Side-chain changes in a minibinder against a DUF3263 domain

A surface that sets tryptophans among lysines, arginines and glutamates poses a chemical problem, because a binder must cover greasy rings while leaving the neighbouring charges hydrated or paired. The DUF3263 domain-containing protein from Actinomycetota presented such a surface to a 92-residue helical minibinder. All structures and binding changes described here were computed from modelled interfaces, and none was measured.

Target sequence: MVSVDDPATEASDLADREQRILAFERQWWKLEGSKEQAIRNEFGFSPTRYYQLLNGLVDRPEALAYDPMTVKRLRRLRANRRRQRTARQLGIQL

Starting binder sequence: MEISPEEAKKILRKLLKKLKKAKPEESDKIFLEIAEKLMIILNQDYAEDSDAEIVSVLEKYAGFFTKKQAKKLLAILQDQGLEDYVHDFLKN

The two are predicted to dock like this:
Amino acid sequence: MVSVDDPATEASDLADREQRILAFERQWWKLEGSKEQAIRNEFGFSPTRYYQLLNGLVDRPEALAYDPMTVKRLRRLRANRRRQRTARQLGIQL
Amino acid sequence: MEISPEEAKKILRKLLKKLKKAKPEESDKIFLEIAEKLMIILNQDYAEDSDAEIVSVLEKYAGFFTKKQAKKLLAILQDQGLEDYVHDFLKN
Repeated sequence: MVSVDDPATEASDLADREQRILAFERQWWKLEGSKEQAIRNEFGFSPTRYYQLLNGLVDRPEALAYDPMTVKRLRRLRANRRRQRTARQLGIQL
Repeated sequence: MEISPEEAKKILRKLLKKLKKAKPEESDKIFLEIAEKLMIILNQDYAEDSDAEIVSVLEKYAGFFTKKQAKKLLAILQDQGLEDYVHDFLKN
């Protein structure tokens, strides 16, 4: 059984894929093509799958500890998008 | 390092003026610097009016981006939820 208390440090509490996702959010604009194409190239899965993983990752305390700037940015963006959707449903312009 | 909105605009203007004067072979390197600084600036927790002013600074130089650069910059702004502040960016 692979132990969850692997000797990795607190900075390594995230799996390698999760660390790569946060790094990708910092640097995707350097890569060729659209963001969606770069997701497929870097991870080998769909953008839909990527954003499902990203959304869950952003809520984790260990992700915040690992990359606070990126996680805080992504949380702010998600909150803004939710506020915009609610405003449109209520007919309020923000 | 914290960057005030006024400092952010100064940094971007300096790089944008450099891009305006750049030789074609230098253009992508300078654009990469602009994109890097923009990502740092957008990670600041500014008020919405400040983000709009930052996009306005970029838009003043829209004619000096290559088509590929403009497309990438728009993708960054869309990813950051700022596409509604763009007026003429894709008319290049």

The binder initially met the target mainly through its second and fourth helices. Each candidate was made from the running best, at first the starting design, and compared with it. All changes were to binder residues.

The first candidate combined A35M and M39D in the second helix with K72A in the fourth. All three original residues lay against target W29, and binder K72 also hydrogen-bonded to the backbone of target W29, L31 and G33. Placed in the running best, the changes shifted predicted binding very unfavorably. No reliable arrangement of the complex emerged. Disrupting the surroundings of W29 was a plausible cause, though no single change could be blamed.

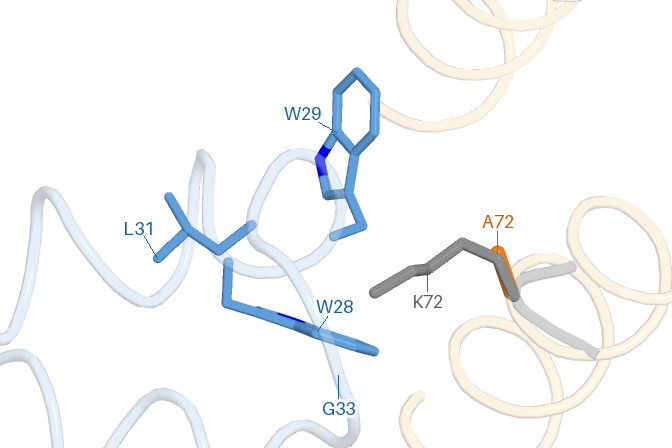
K72A, laid onto the earlier pose near target W28, W29, L31 and G33, with the old side chain gray, the new one orange and the target's residues blue. In every panel, a dashed line is a polar contact in that particular model; the text goes by what most predictions agree on, which may be fewer bonds.

K72P changed only that lysine, with its backbone hydrogen bonds and its contact with target W29. With proline there, predicted affinity fell steeply, and the binder could not be placed with confidence. Proline cannot donate those hydrogen bonds and tends to distort a helix, so either effect might have been responsible.

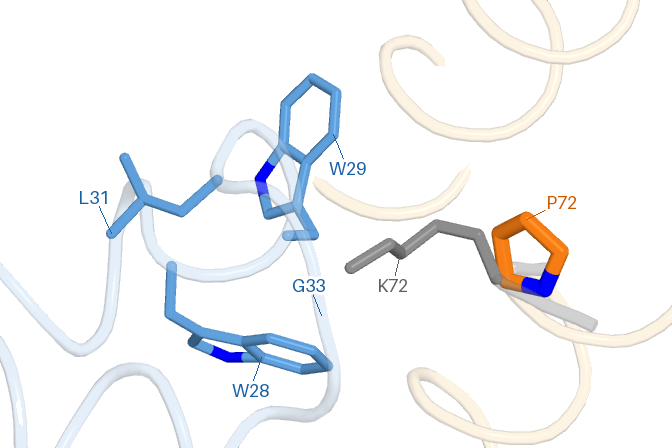
K72P beside target W28, W29, L31 and G33.

The next candidate carried L32W, A35L and N43R, all in the second helix. L32 and A35 had touched target W29, while N43 had met target M69 and hydrogen-bonded to R73. Scoring placed it above the running best in predicted binding, and all three changes were carried forward. W32 reached target K30 as well as W29, L35 stayed against W29, and R43 only grazed M69 and R73. Binder K72 lost its bond to target G33, and A75 its contact with target W28. The broader tryptophan ring may have outweighed these losses, but its contribution was not isolated.

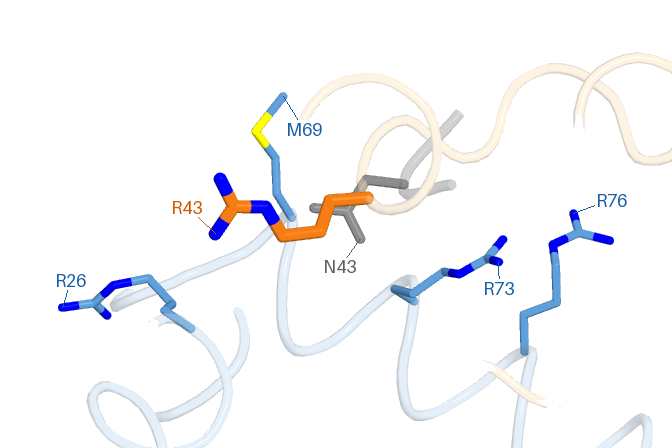
N43R near target R26, M69, R73 and R76.

E2W altered a loop residue near the binder's N terminus that had no lasting contact with the target. In simulations, the variant bound about as favorably as the running best and was not kept. The tryptophan likewise found no partner, presumably because it lay too far from the interface.

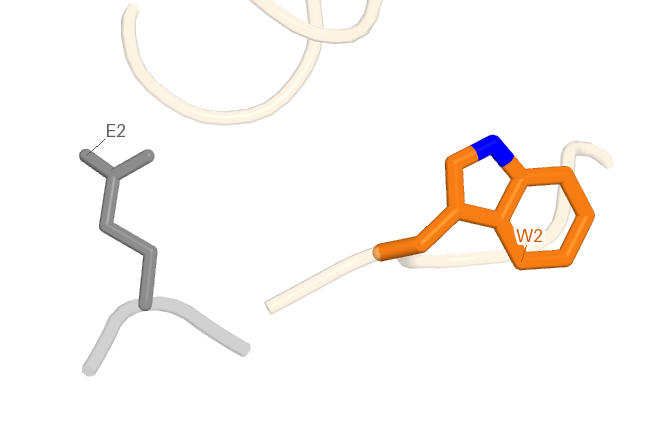
E2W, with the old binder laid onto the new pose and no target residue close enough to draw.

R43Y replaced the arginine that skimmed target M69 and R73. In the running best, it shifted predicted binding favorably and was retained. Y43 rested against target M69, T70 and R73 and hydrogen-bonded to the backbone of E25, while binder L42 gained contact with R73. Tyrosine probably suited this patch because it offered a broad ring and a hydroxyl without placing a positive charge beside the target's arginine.

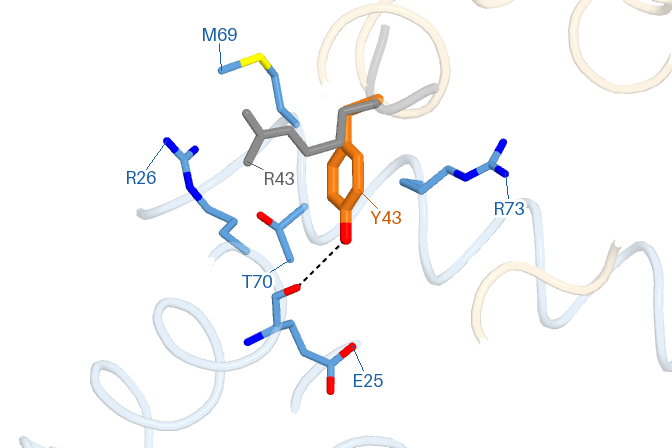
R43Y among target E25, R26, M69, T70 and R73.

L42D changed the adjacent leucine, which lay against target R73 and bonded to it through the backbone. With aspartate there, predicted affinity fell, and the change was dropped. D42 formed a salt bridge with R73 and a backbone hydrogen bond to target R76, and further salt bridges appeared elsewhere. However, binder D51 and Q80 lost their links to R73, and Q44 left target M69. The new charge seemed to compete for an arginine that already had partners.

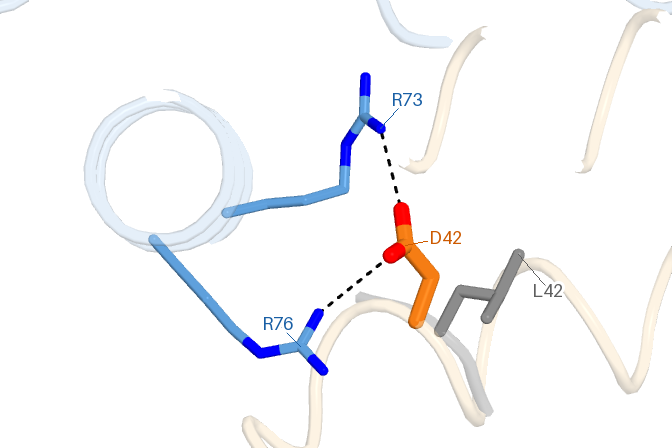
L42D beside target R73 and R76.

I76F enlarged a fourth-helix residue that touched both target tryptophans, W28 and W29. Scoring put its predicted binding far below the running best. F76 touched only W29, suggesting that the rigid ring could not fit between the two tryptophans as the compact isoleucine had.

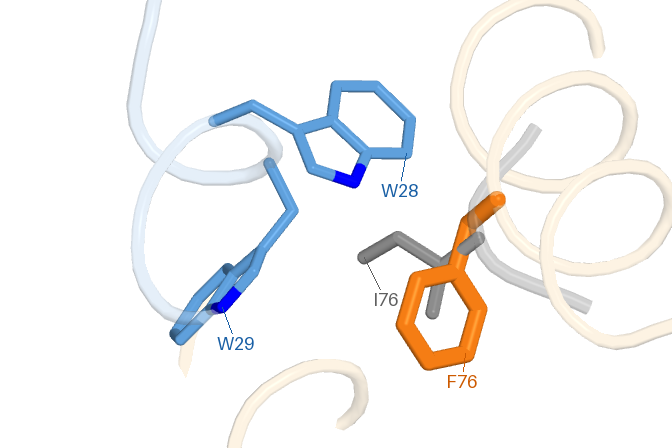
I76F beside target W28 and W29.

L42M returned to the leucine that contacted and backbone-bonded to target R73. The simulated variant bound about as favorably as the running best, so leucine stayed. M42 kept the hydrogen bond but not the close packing, which implied that this packing mattered little when the replacement was uncharged and similar in size.

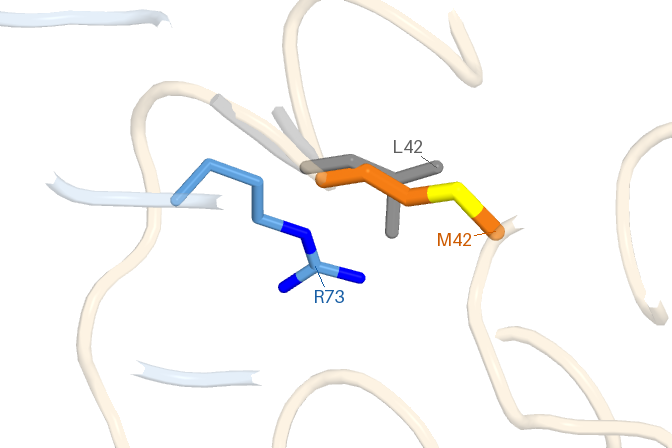
L42M beside target R73.

W32Y, L35F and E36F together changed three second-helix residues bordering target W29, of which W32 also reached K30. Introduced into the running best, they shifted predicted binding very unfavorably. The model found no dependable binding position. Three aromatic rings may have crowded W29, although their separate effects were unknown.

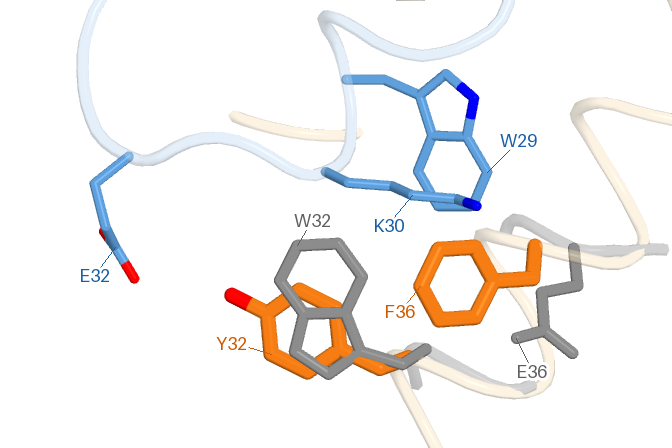
E36F and W32Y, laid onto the earlier pose near target W29, K30 and E32.

Q78M changed a fourth-helix glutamine with a backbone hydrogen bond to target R81. With methionine there, predicted affinity held roughly steady, and the change was not adopted. M78 only brushed R81, so the bond appeared dispensable.

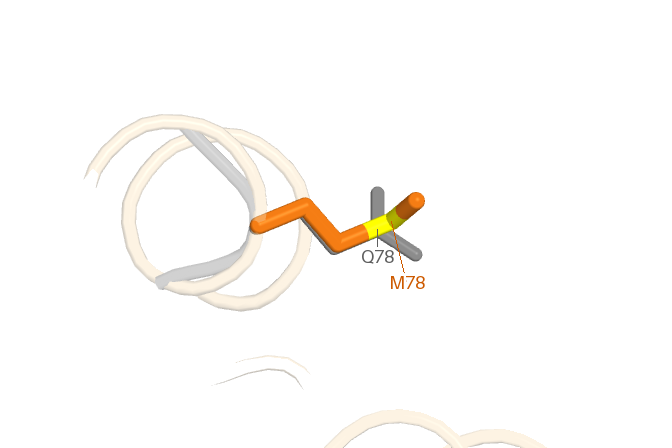
Q78M, with no target residue close enough to draw.

Another candidate combined E36W, Q44Y and Q80I. Binder E36 had touched target W29, Q44 had touched M69, and Q80 had hydrogen-bonded to R73. Its predicted binding scored far below the running best, and no trustworthy complex was obtained. Isoleucine could not replace the glutamine's side-chain hydrogen bond, and the two rings added bulk, but the cause remained unresolved.

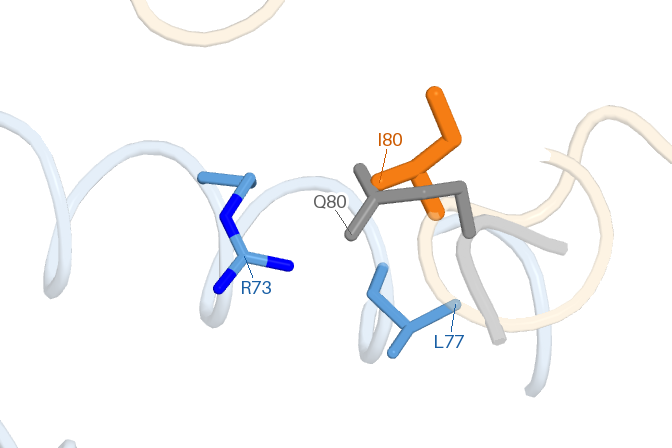
Q80I near target R73 and L77.

Y43D, Q80F and L90F were then made together. Y43 had bonded to the backbone of target E25 and covered M69, T70 and R73; Q80 had bonded to R73; and L90, in the fifth helix, had no persistent target contact. In simulations, this variant bound far less favorably than the running best. D43 formed a salt bridge with R73, F80 leaned on the same arginine, and F90 remained clear of the target. Binder L42 lost R73 and Q44 lost M69, so the loosening of this patch was a likely cause.

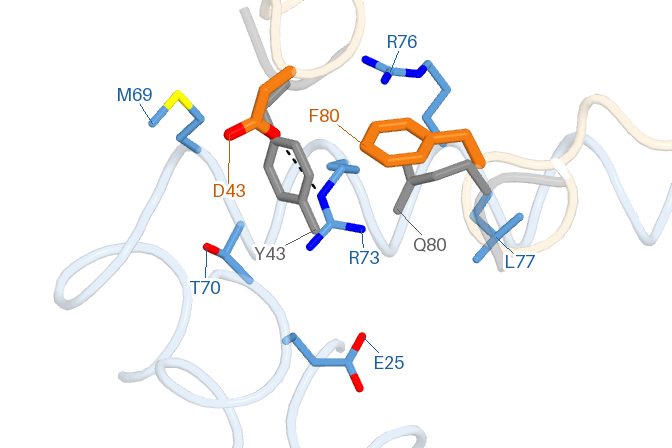
Y43D and Q80F near target E25, M69, T70, R73, R76 and L77.

Y43D was next made alone, removing the tyrosine that spanned target E25, M69, T70 and R73. Placed in the running best, it shifted predicted binding very unfavorably. The salt bridge to R73 recurred, as did the losses at binder L42 and Q44, although Q44 gained a backbone bond to target R76. This change was thus sufficient for a large predicted loss, apparently because one ion pair could not replace the ring's broad contact.

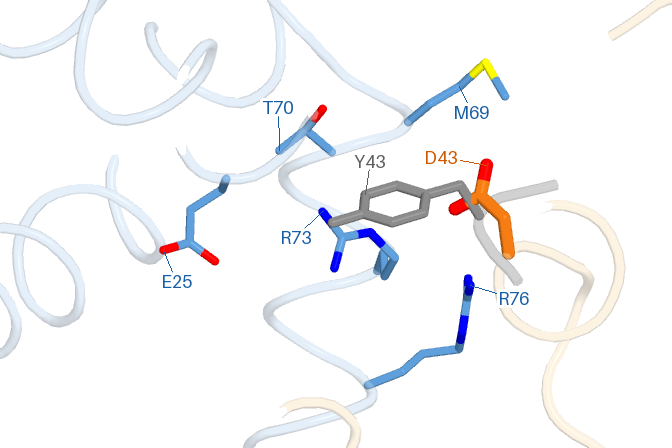
Y43D near target E25, M69, T70, R73 and R76.

G81Y added a side chain to the loop after the fourth helix, where glycine had lightly touched target R81. With tyrosine there, predicted affinity dropped sharply. Y81 found no stable partner, and the binder shifted. Binder D45 gained a salt bridge to target K72, but L42 lost its bond to target R73, D79 its bond to W28, and Q44 its contact with M69. The loop may have needed a backbone shape that only glycine adopts easily.

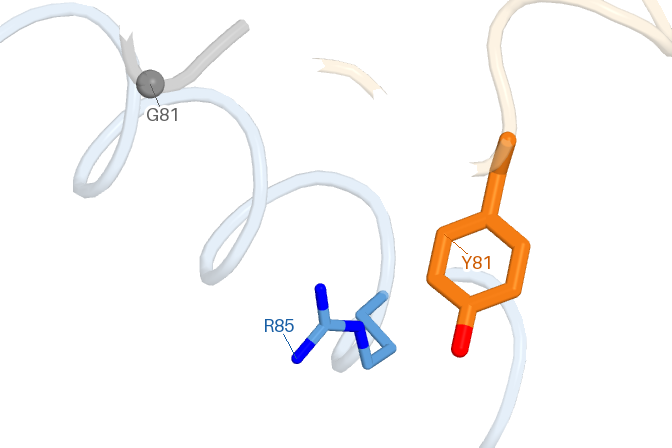
G81Y near target R85, with the old binder laid onto the new pose.

Q78H revisited the glutamine whose backbone bonded to target R81. Scoring placed its predicted binding about level with the running best, and glutamine was kept. H78 preserved the bond, again suggesting that this side chain mattered little.

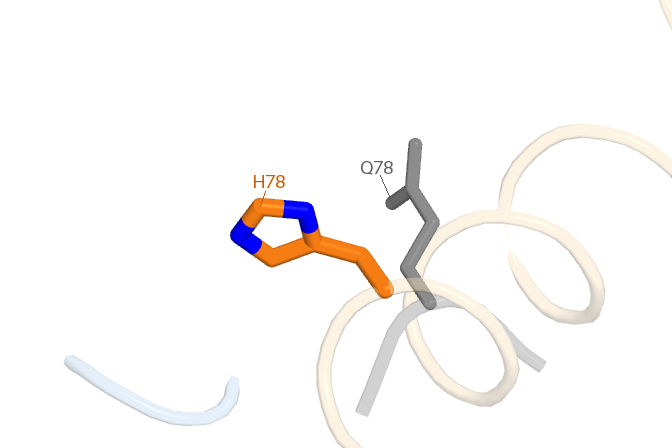
Q78H, with no target residue close enough to draw.

L35A restored the original alanine where leucine had lain against target W29. In simulations, the variant bound far more favorably and became the running best. A35 still touched W29, and binder M39 and Y43 both gained contact with target R26, while Q78 lost its bond to target R81. The smaller side chain probably let the second helix settle more snugly. Leucine had therefore likely been a burden within the earlier three-change candidate, masked by its companions.

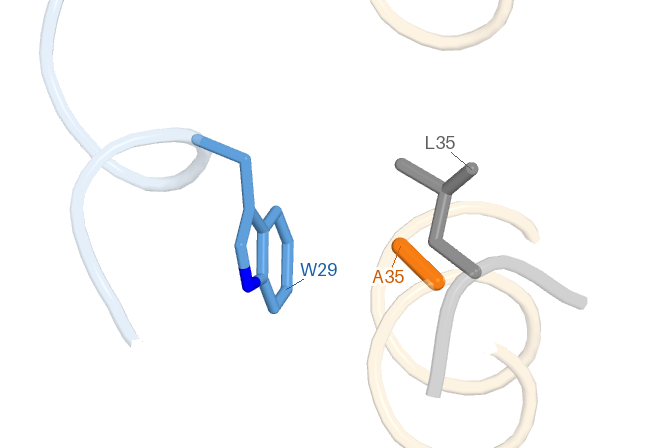
L35A beside target W29.

A35T, L42V and Q44R changed three second-helix residues that had contacted target W29, R73 and M69, respectively. With all three present, predicted affinity fell heavily. T35 and R44 kept their partners, but V42 lost R73 and only grazed target R76. Despite some gains elsewhere, binder M39 left target R26 and A75 left W28. Threonine and valine branch close to the backbone and may have unsettled the helix, but no change was isolated.

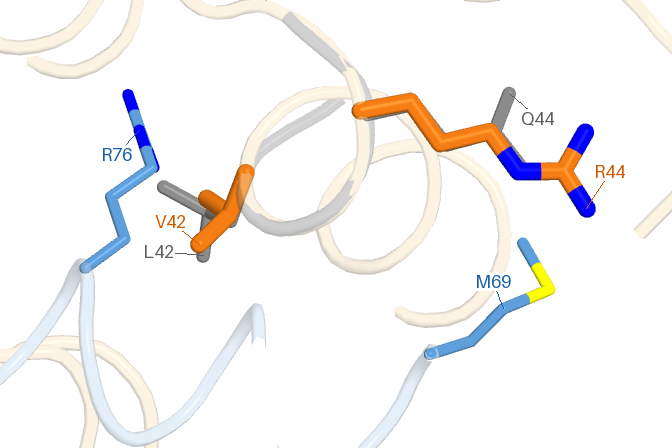
L42V and Q44R near target M69 and R76, with the old binder laid onto the new pose.

The best design overall was the one produced by L35A. It differed from the start only by L32W and N43Y, had a confidently modelled interface, and was predicted to bind far better.

Final binder sequence: MEISPEEAKKILRKLLKKLKKAKPEESDKIFWEIAEKLMIILYQDYAEDSDAEIVSVLEKYAGFFTKKQAKKLLAILQDQGLEDYVHDFLKN

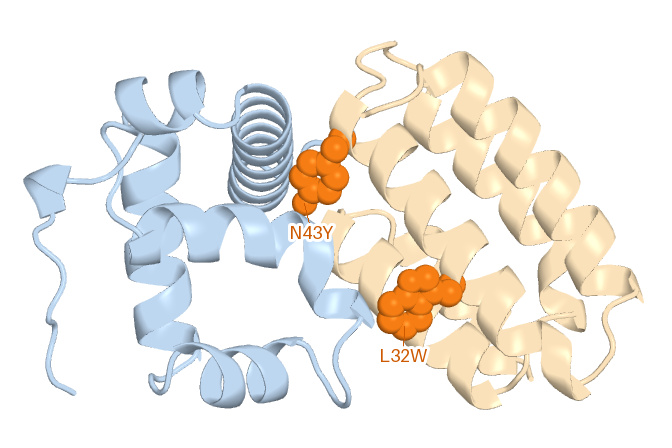
The whole final complex, with the target pale blue, the binder pale orange and the side chains that differ from the start shown as orange spheres.

The predictions favored a close fit around target W28 and W29. On the binder, this meant a small alanine at 35, isoleucine at 76 to touch both rings, and lysine at 72 to bond to the target backbone. W32, E36, M39 and A75 completed that cover, and D79 paired with target K35, although none of these was tested alone. Around target R73, the predictions favored tyrosine at binder position 43 and an uncharged leucine or methionine at 42, with D51 and Q80 supplying polar partners. Binder positions 2 and 78 tolerated the changes tried without predicted gain. The predictions disfavored aspartate at 42 or 43 despite the new salt bridges, proline at 72, added bulk at 35 or 76, and tyrosine in place of the loop glycine at 81.